# A nanobody against a bacterial VapC toxin

The target is a VapC family toxin from a bacterial type II toxin-antitoxin system.

Target sequence: MLDTHVWFWYLVGSDRLPPGLRDAIDDALGELWLSPISVWELCMLDERGRVRLEPDRRSWVEEALGRLPLEEASLNREVALVSSEVELAQRDPADRFLAATALVFGLTLLTVDERLTNAPGIPTRSS

The binder is a 113-residue nanobody.

Starting sequence: QVQLVESGGGLVQPGRSLRLSCAASGYNFSNDIVAWYRQAPGKQRELVASILGESATFYADSVKGRFTISRDNGKNTVYLQMNSLKPEDTAVYYCNVPRKDYWGQGTQVTVSS

Backbone model:
């Protein structure tokens, strides 16, 4: 499962993506997952001017989802319940939902966020 | 053998425009993400622009509003239109296909009085 930044960095070809994670994504094509929360986060970054998605965020996201095959890790009731139970150092609701999604779906979360990689019981890969 | 060949670089005065081209041979990149990078002397390589499909694009803050990435899949070519060039745009510009780690040899752009 890709976190939001890893997903975005892969799509735009950013050097901010560690080479080990790029290789992991390339090697796991057809086995990659994305939460709807990551789509929402990217849309909010665009709305706030933190990224610029052209021609517009909907068209950009639709093209991105067509370019990298991803299974949807759905935001369901169990994800919502588990999100209230995860022990994270930060208060970011998106990170809680991403962590909970990885647990409920039995996925490894690809992320470089140390707050997630240091969280107990959450399977992560950062390289 | 796969080759990415950049062209269109040169020496120009500040405020002028250049159009860079990246043509692929031995590989059809029409379904790939294609990126432009640049590297100035003594600096790290930086991402300038990316294109996903025909119109979904990303730009670095330093070039937004001045540069436009586009593609012509019929010619297996990606372009970078560079308007309002500044001395800080002086660099070697590289075309890249990130998924395959394909790189061109680069084209020099020099913006100087």

The target's site includes a helix bearing F8, L11 and V12, the following loop from G13 to D15, a strand from R52 to E54, and helical residues W60, E63, A64 and R67. Numbering is sequential along each chain and follows no antibody scheme.

All structures and binding outcomes here are computed, not measured. Each variant changes the working design, the best so far, and is compared with it.

## CDR2 and its neighbors

Binder G53 only grazes target E63 and R67. How does G to P at position 53 rate?

Prediction: Harmful, most likely. The model cannot place this variant reliably. Proline restricts the backbone and lacks an amide hydrogen, which may not suit this turn.

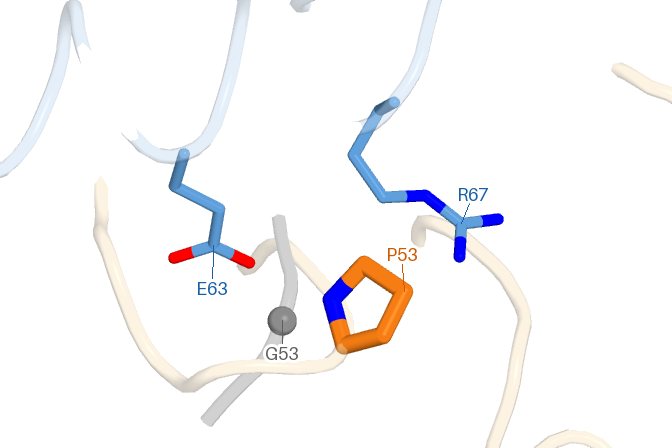
G to P at position 53 near target E63 and R67, with the old side chain gray, the new one orange and target residues blue. Throughout, dashed lines are the polar contacts of just the one model drawn; the text goes by what most predictions agree on, which may be fewer bonds.

Binder S50 rests against target V12 and hydrogen-bonds to its backbone, while P98 lies against target G13. Could S to D at position 50, with P to K at position 98, weaken the interaction?

Prediction: Yes, it likely weakens it greatly, leaving no dependable pose. Burying charge beside valine may be costly, though either change could be responsible.

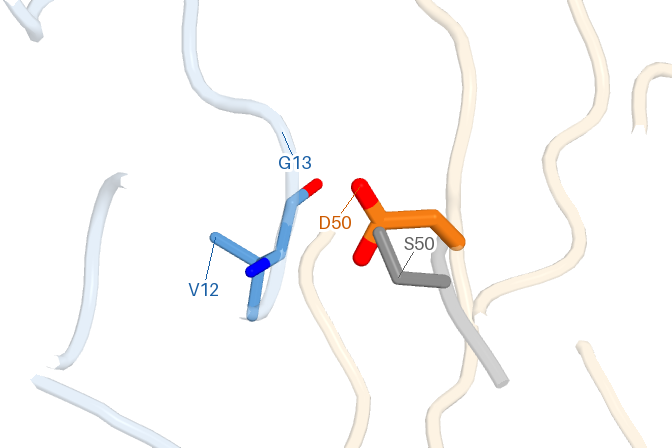
S to D at position 50, with target V12 and G13.

Binder S55 brushes target E54 and P55, and F58 packs against target F8 and V12. Is S to E at position 55, with F to L at position 58, likely to hurt?

Prediction: Yes, badly, and the binder's placement becomes uncertain. Leucine may cover the hydrophobic patch less fully than a ring, or glutamate may be repelled by nearby target acids.

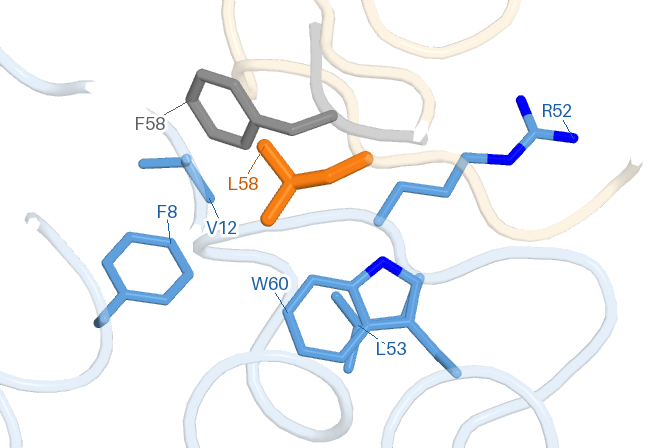
F to L at position 58, with target F8, V12 and W60.

Binder T57 pairs backbones with target E54, makes another hydrogen bond to it, and bonds through its backbone to target W60. Binder Y59 leans on target E54. How would you rate T to G at position 57 plus Y to R at position 59?

Prediction: Very harmful, most likely. No convincing complex emerges. Glycine could loosen the paired strand, and arginine could be repelled by target R52.

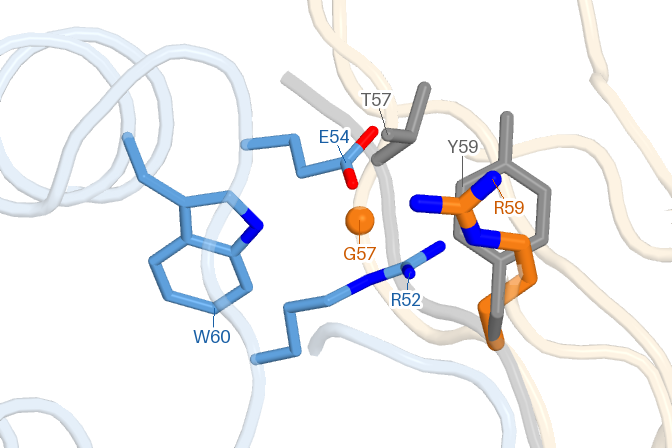
T to G at position 57 and Y to R at position 59, overlaid on the earlier pose beside target R52, E54 and W60.

Binder A56 nestles against target W60 and E63, next to the lightly engaged S55. Could S to R at position 55, with A to G at position 56, weaken binding?

Prediction: Unlikely; it should stay similar. R55 lies against target P55, and the binder backbone at 54, 55 and 56 hydrogen-bonds to target E63. Those gains may be offset by losing alanine's packing and the contact between binder L52 and target L11. The starting sequence remains the working design.

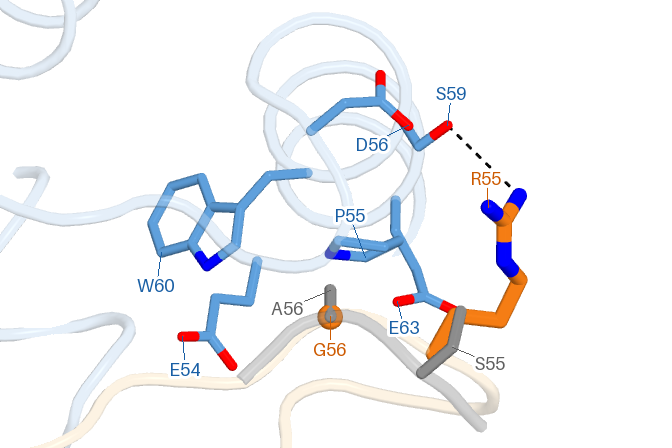
S to R at position 55 and A to G at position 56, with target P55, W60 and E63.

## CDR1 and CDR3

The backbone of binder N31 hydrogen-bonds to target R67. Would N to H at position 31 hurt the interaction?

Prediction: No, it probably stays the same. Histidine keeps the bond, plausibly because it needs only the backbone. The change is not kept.

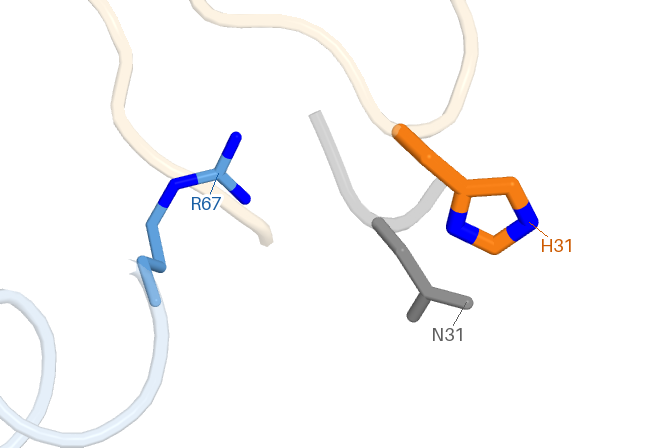
N to H at position 31, with target R67.

Binder D32 has only a glancing contact with target R67, and I33 sits against target L11. How do D to K at position 32 and I to Y at position 33 rate together?

Prediction: Most likely very harmful, with no trustworthy pose. Lysine brings positive charge near target R67 and tyrosine may crowd target L11, but their effects cannot be separated.

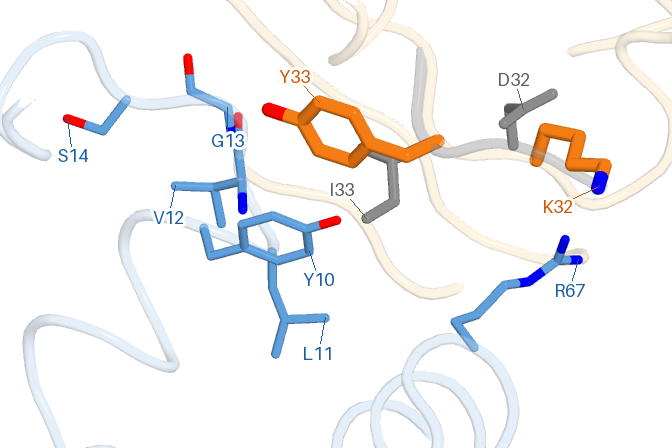
D to K at position 32 and I to Y at position 33, overlaid on the earlier pose near target L11 and R67.

Binder R99 forms a salt bridge with target D26, while D32 skims target R67. Could D to S at position 32, with R to F at position 99, weaken the interaction?

Prediction: Yes, it likely weakens it sharply, and the model settles on no clear arrangement. Phenylalanine cannot make the salt bridge, although losing aspartate may also matter.

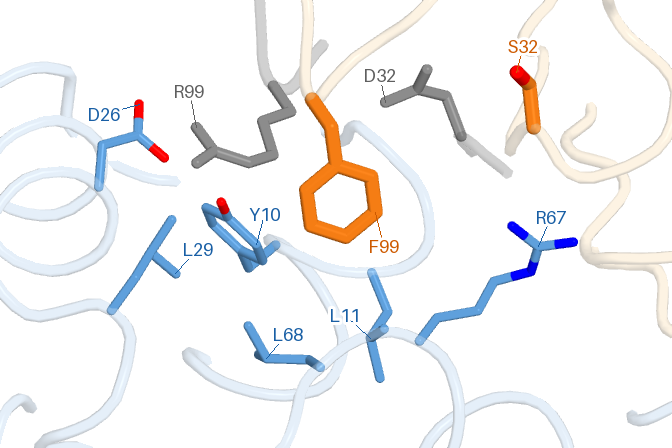
D to S at position 32 and R to F at position 99, with target D26 and R67.

## Along the CDR2 hairpin

Binder S50 bonds to the backbone of target V12, and Y59 rests on target E54. Are S to F at position 50 and Y to W at position 59 likely to hurt?

Prediction: Yes, severely. The binder cannot be positioned with confidence. Both side chains grow, and phenylalanine lacks serine's hydroxyl, so crowding and a lost bond are plausible causes.

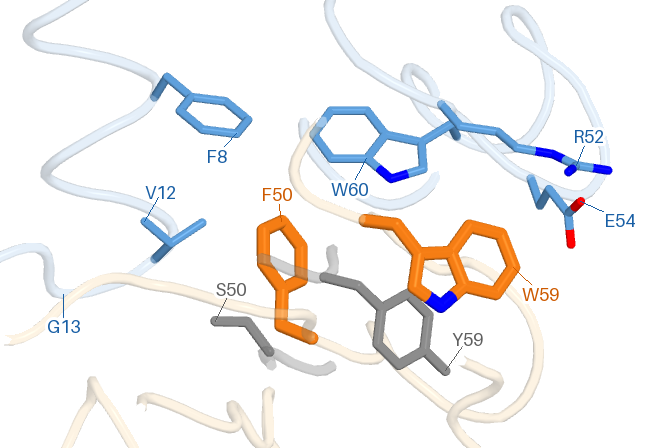
S to F at position 50 and Y to W at position 59, with target V12, R52 and E54.

Binder S55 just reaches target E54 and P55, and A56 contacts target W60 and E63. What rating fits S to N at position 55 with A to I at position 56?

Prediction: Harmful, most likely, and the pose is unresolved. Since position 55 tolerates arginine in an earlier pairing, isoleucine crowding the target helix is the likelier, though unproven, cause.

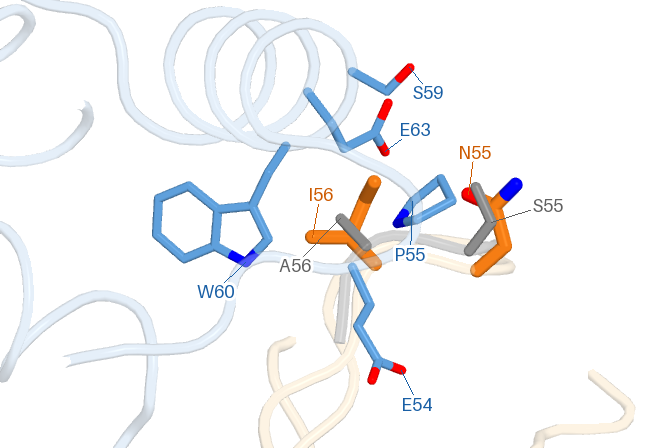
S to N at position 55 and A to I at position 56, with target P55, W60 and E63.

Binder G53 sits at the fringe of target E63 and R67, and Y59 lies along target E54. Could G to D at position 53, with Y to W at position 59, weaken binding?

Prediction: Yes, it likely weakens it a great deal, and no reliable pose is found. Aspartate may be repelled by target E63. Tryptophan is also suspect, appearing in both this variant and an earlier poor one, but it is not tested alone.

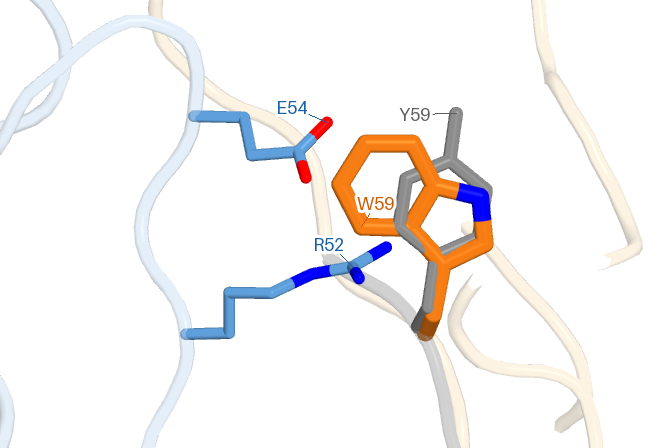
Y to W at position 59, overlaid on the earlier pose beside target R52 and E54.

The binder's own E54 makes no lasting target contact, while F58 covers target F8 and V12. Is E to G at position 54, with F to Y at position 58, likely to hurt?

Prediction: No, it should actually help, and both changes enter the working design. Y58 keeps the ring's contacts, and the backbone of binder G54, S55 and A56 now hydrogen-bonds to target E63. Removing a negative charge may ease that approach, though tyrosine could share the credit.

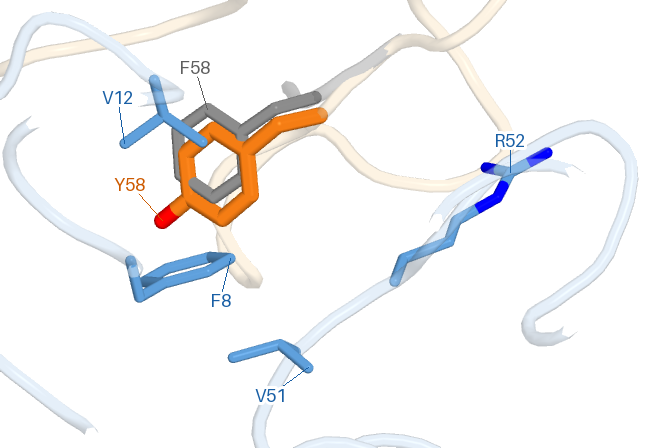
F to Y at position 58, with target F8, V12, V51 and R52.

In this working design, binder T57 bonds to target E54 and W60 only through its backbone. How does T to A at position 57 rate?

Prediction: Beneficial, most likely, so it is carried forward. Alanine keeps both bonds. Threonine's side chain appears dispensable here, but the contacts do not explain the gain.

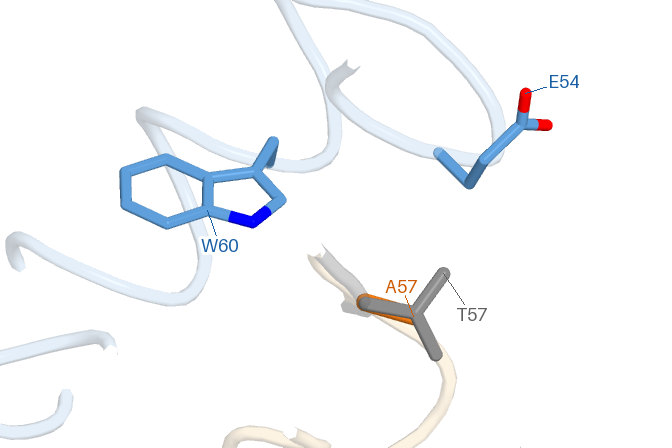
T to A at position 57, with target E54 and W60.

## Around the target's helices

Binder S50 still packs against target V12 and bonds to its backbone. Could S to I at position 50 weaken the interaction?

Prediction: Yes, it likely weakens it greatly. Isoleucine touches target V12 but loses the hydrogen bond. Binder Y37 also loses its bonds to the target backbone at G13 and D15, and I33 shifts from target L11 to R67. New packing of binder P98 on target V12 and R99 on target Y10 does not compensate. The bulkier side chain seems to displace its neighbors, and all replacements tried here so far are larger than serine.

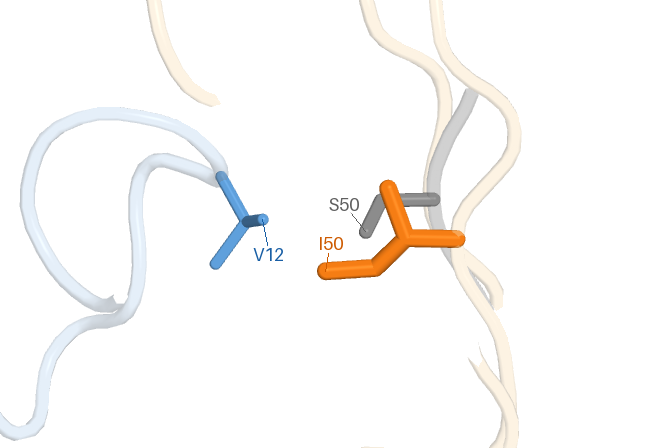
S to I at position 50, with target V12.

Binder I33 packs against target L11, and R99 now only brushes target Y10, D26 and L29. Would I to T at position 33, with R to F at position 99, hurt?

Prediction: No, the interaction probably stays the same, and neither change is kept. T33 bonds to the backbone of target L11 and touches V12, F99 meets target Y10, and binder P98 gains a backbone bond to target R22. However, binder L47 loses its packing on target V12, and L52 its packing on target E63. With the salt bridge already gone, replacing arginine may cost less than before.

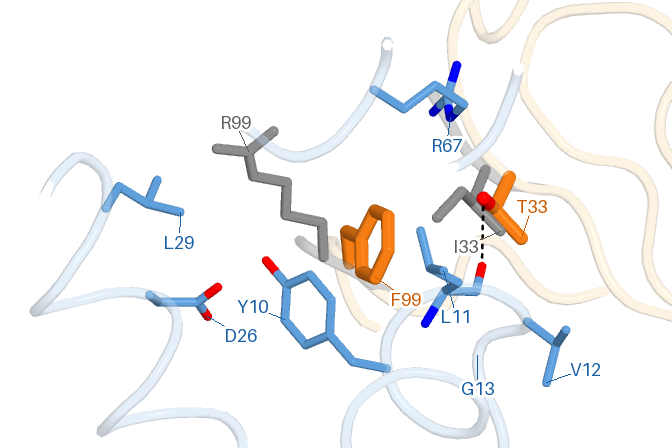
I to T at position 33 and R to F at position 99, with target Y10, L11, V12 and D26.

Binder S50 bonds to target V12, and the backbone of A57 to target E54 and W60. How would you rate S to R at position 50 with A to R at position 57?

Prediction: Very harmful, most likely, with the binder's position left in doubt. Two long, charged side chains probably fit poorly where small ones sat.

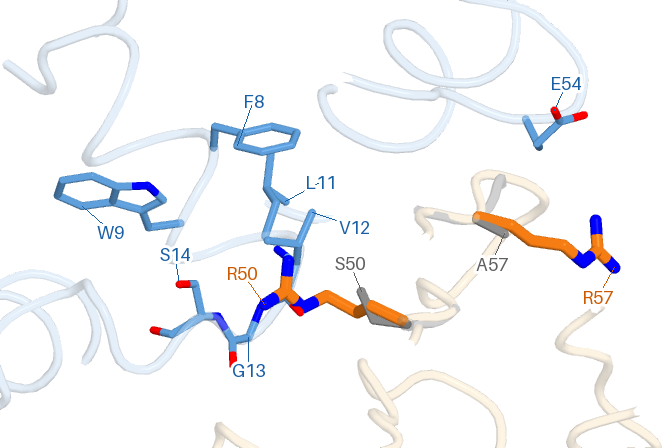
S to R at position 50 and A to R at position 57, overlaid on the earlier pose near target V12 and E54.

Binder F29 has no persistent target contact, and the backbone of S55 bonds to target E63. Could F to I at position 29, with S to G at position 55, weaken binding?

Prediction: Unlikely; it should strengthen it, and both changes are kept. I29 also makes no steady contact, and G55 retains the bond. Binder L52 gains packing on target L11, and Y58 on target L53. Against that, A57 loses its bond to target W60, and binder R99 approaches the like-charged target R67. Glycine may let the turn settle, but an indirect effect of I29 cannot be excluded.

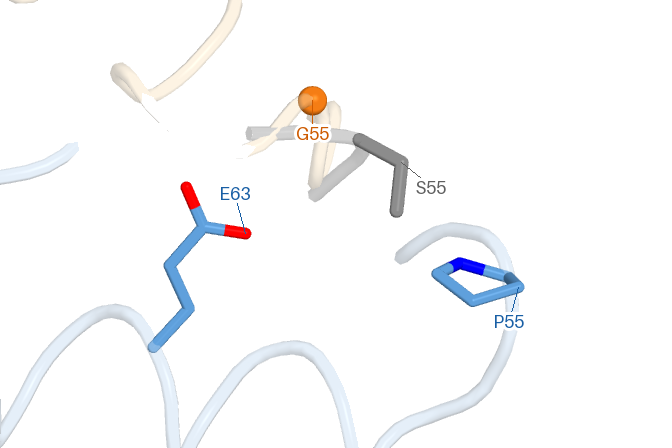
S to G at position 55, with target P55 and E63.

## What this target wants

This last variant is the best overall, with a confidently modelled interface and far better predicted binding than the start. It carries I29, G54, G55, A57 and Y58.

Final sequence: QVQLVESGGGLVQPGRSLRLSCAASGYNISNDIVAWYRQAPGKQRELVASILGGGAAYYADSVKGRFTISRDNGKNTVYLQMNSLKPEDTAVYYCNVPRKDYWGQGTQVTVSS

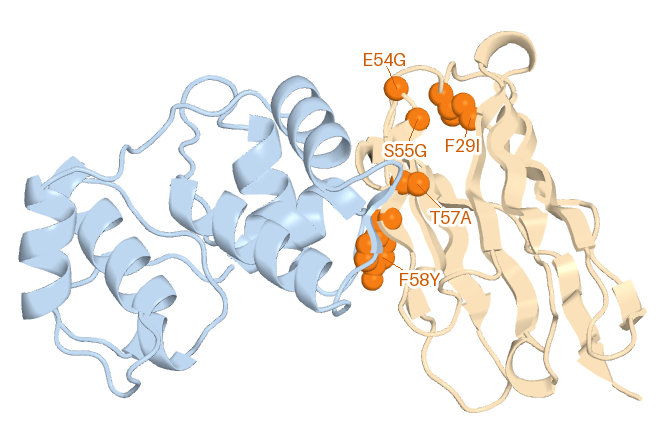
The final complex, with the target pale blue, the binder pale orange and side chains that differ from the start as orange spheres.

The predictions favor a compact CDR2 turn, with glycines at binder positions 53 to 55 and alanine at 56 offering backbone hydrogen bonds to target E63. Alanine suits position 57, whose backbone pairs with target E54, while binder Y59 pairs with target R52.

They also favor covering the target's hydrophobic surface, with an aromatic ring at binder position 58 over F8 and V12, leucine at 52 against L11 and W60, and a modestly sized residue at 33 beside L11. Small, polar S50 and framework Y37 of the binder secure the target backbone at V12, G13 and D15, flanked by binder L47 and P98.

The clearest things to avoid are bulk at position 50 and proline at 53. Paired changes also argue, less firmly, against acids in the turn, large residues at 33, 56 or 57, leucine at 58, and replacing D32 or Y59.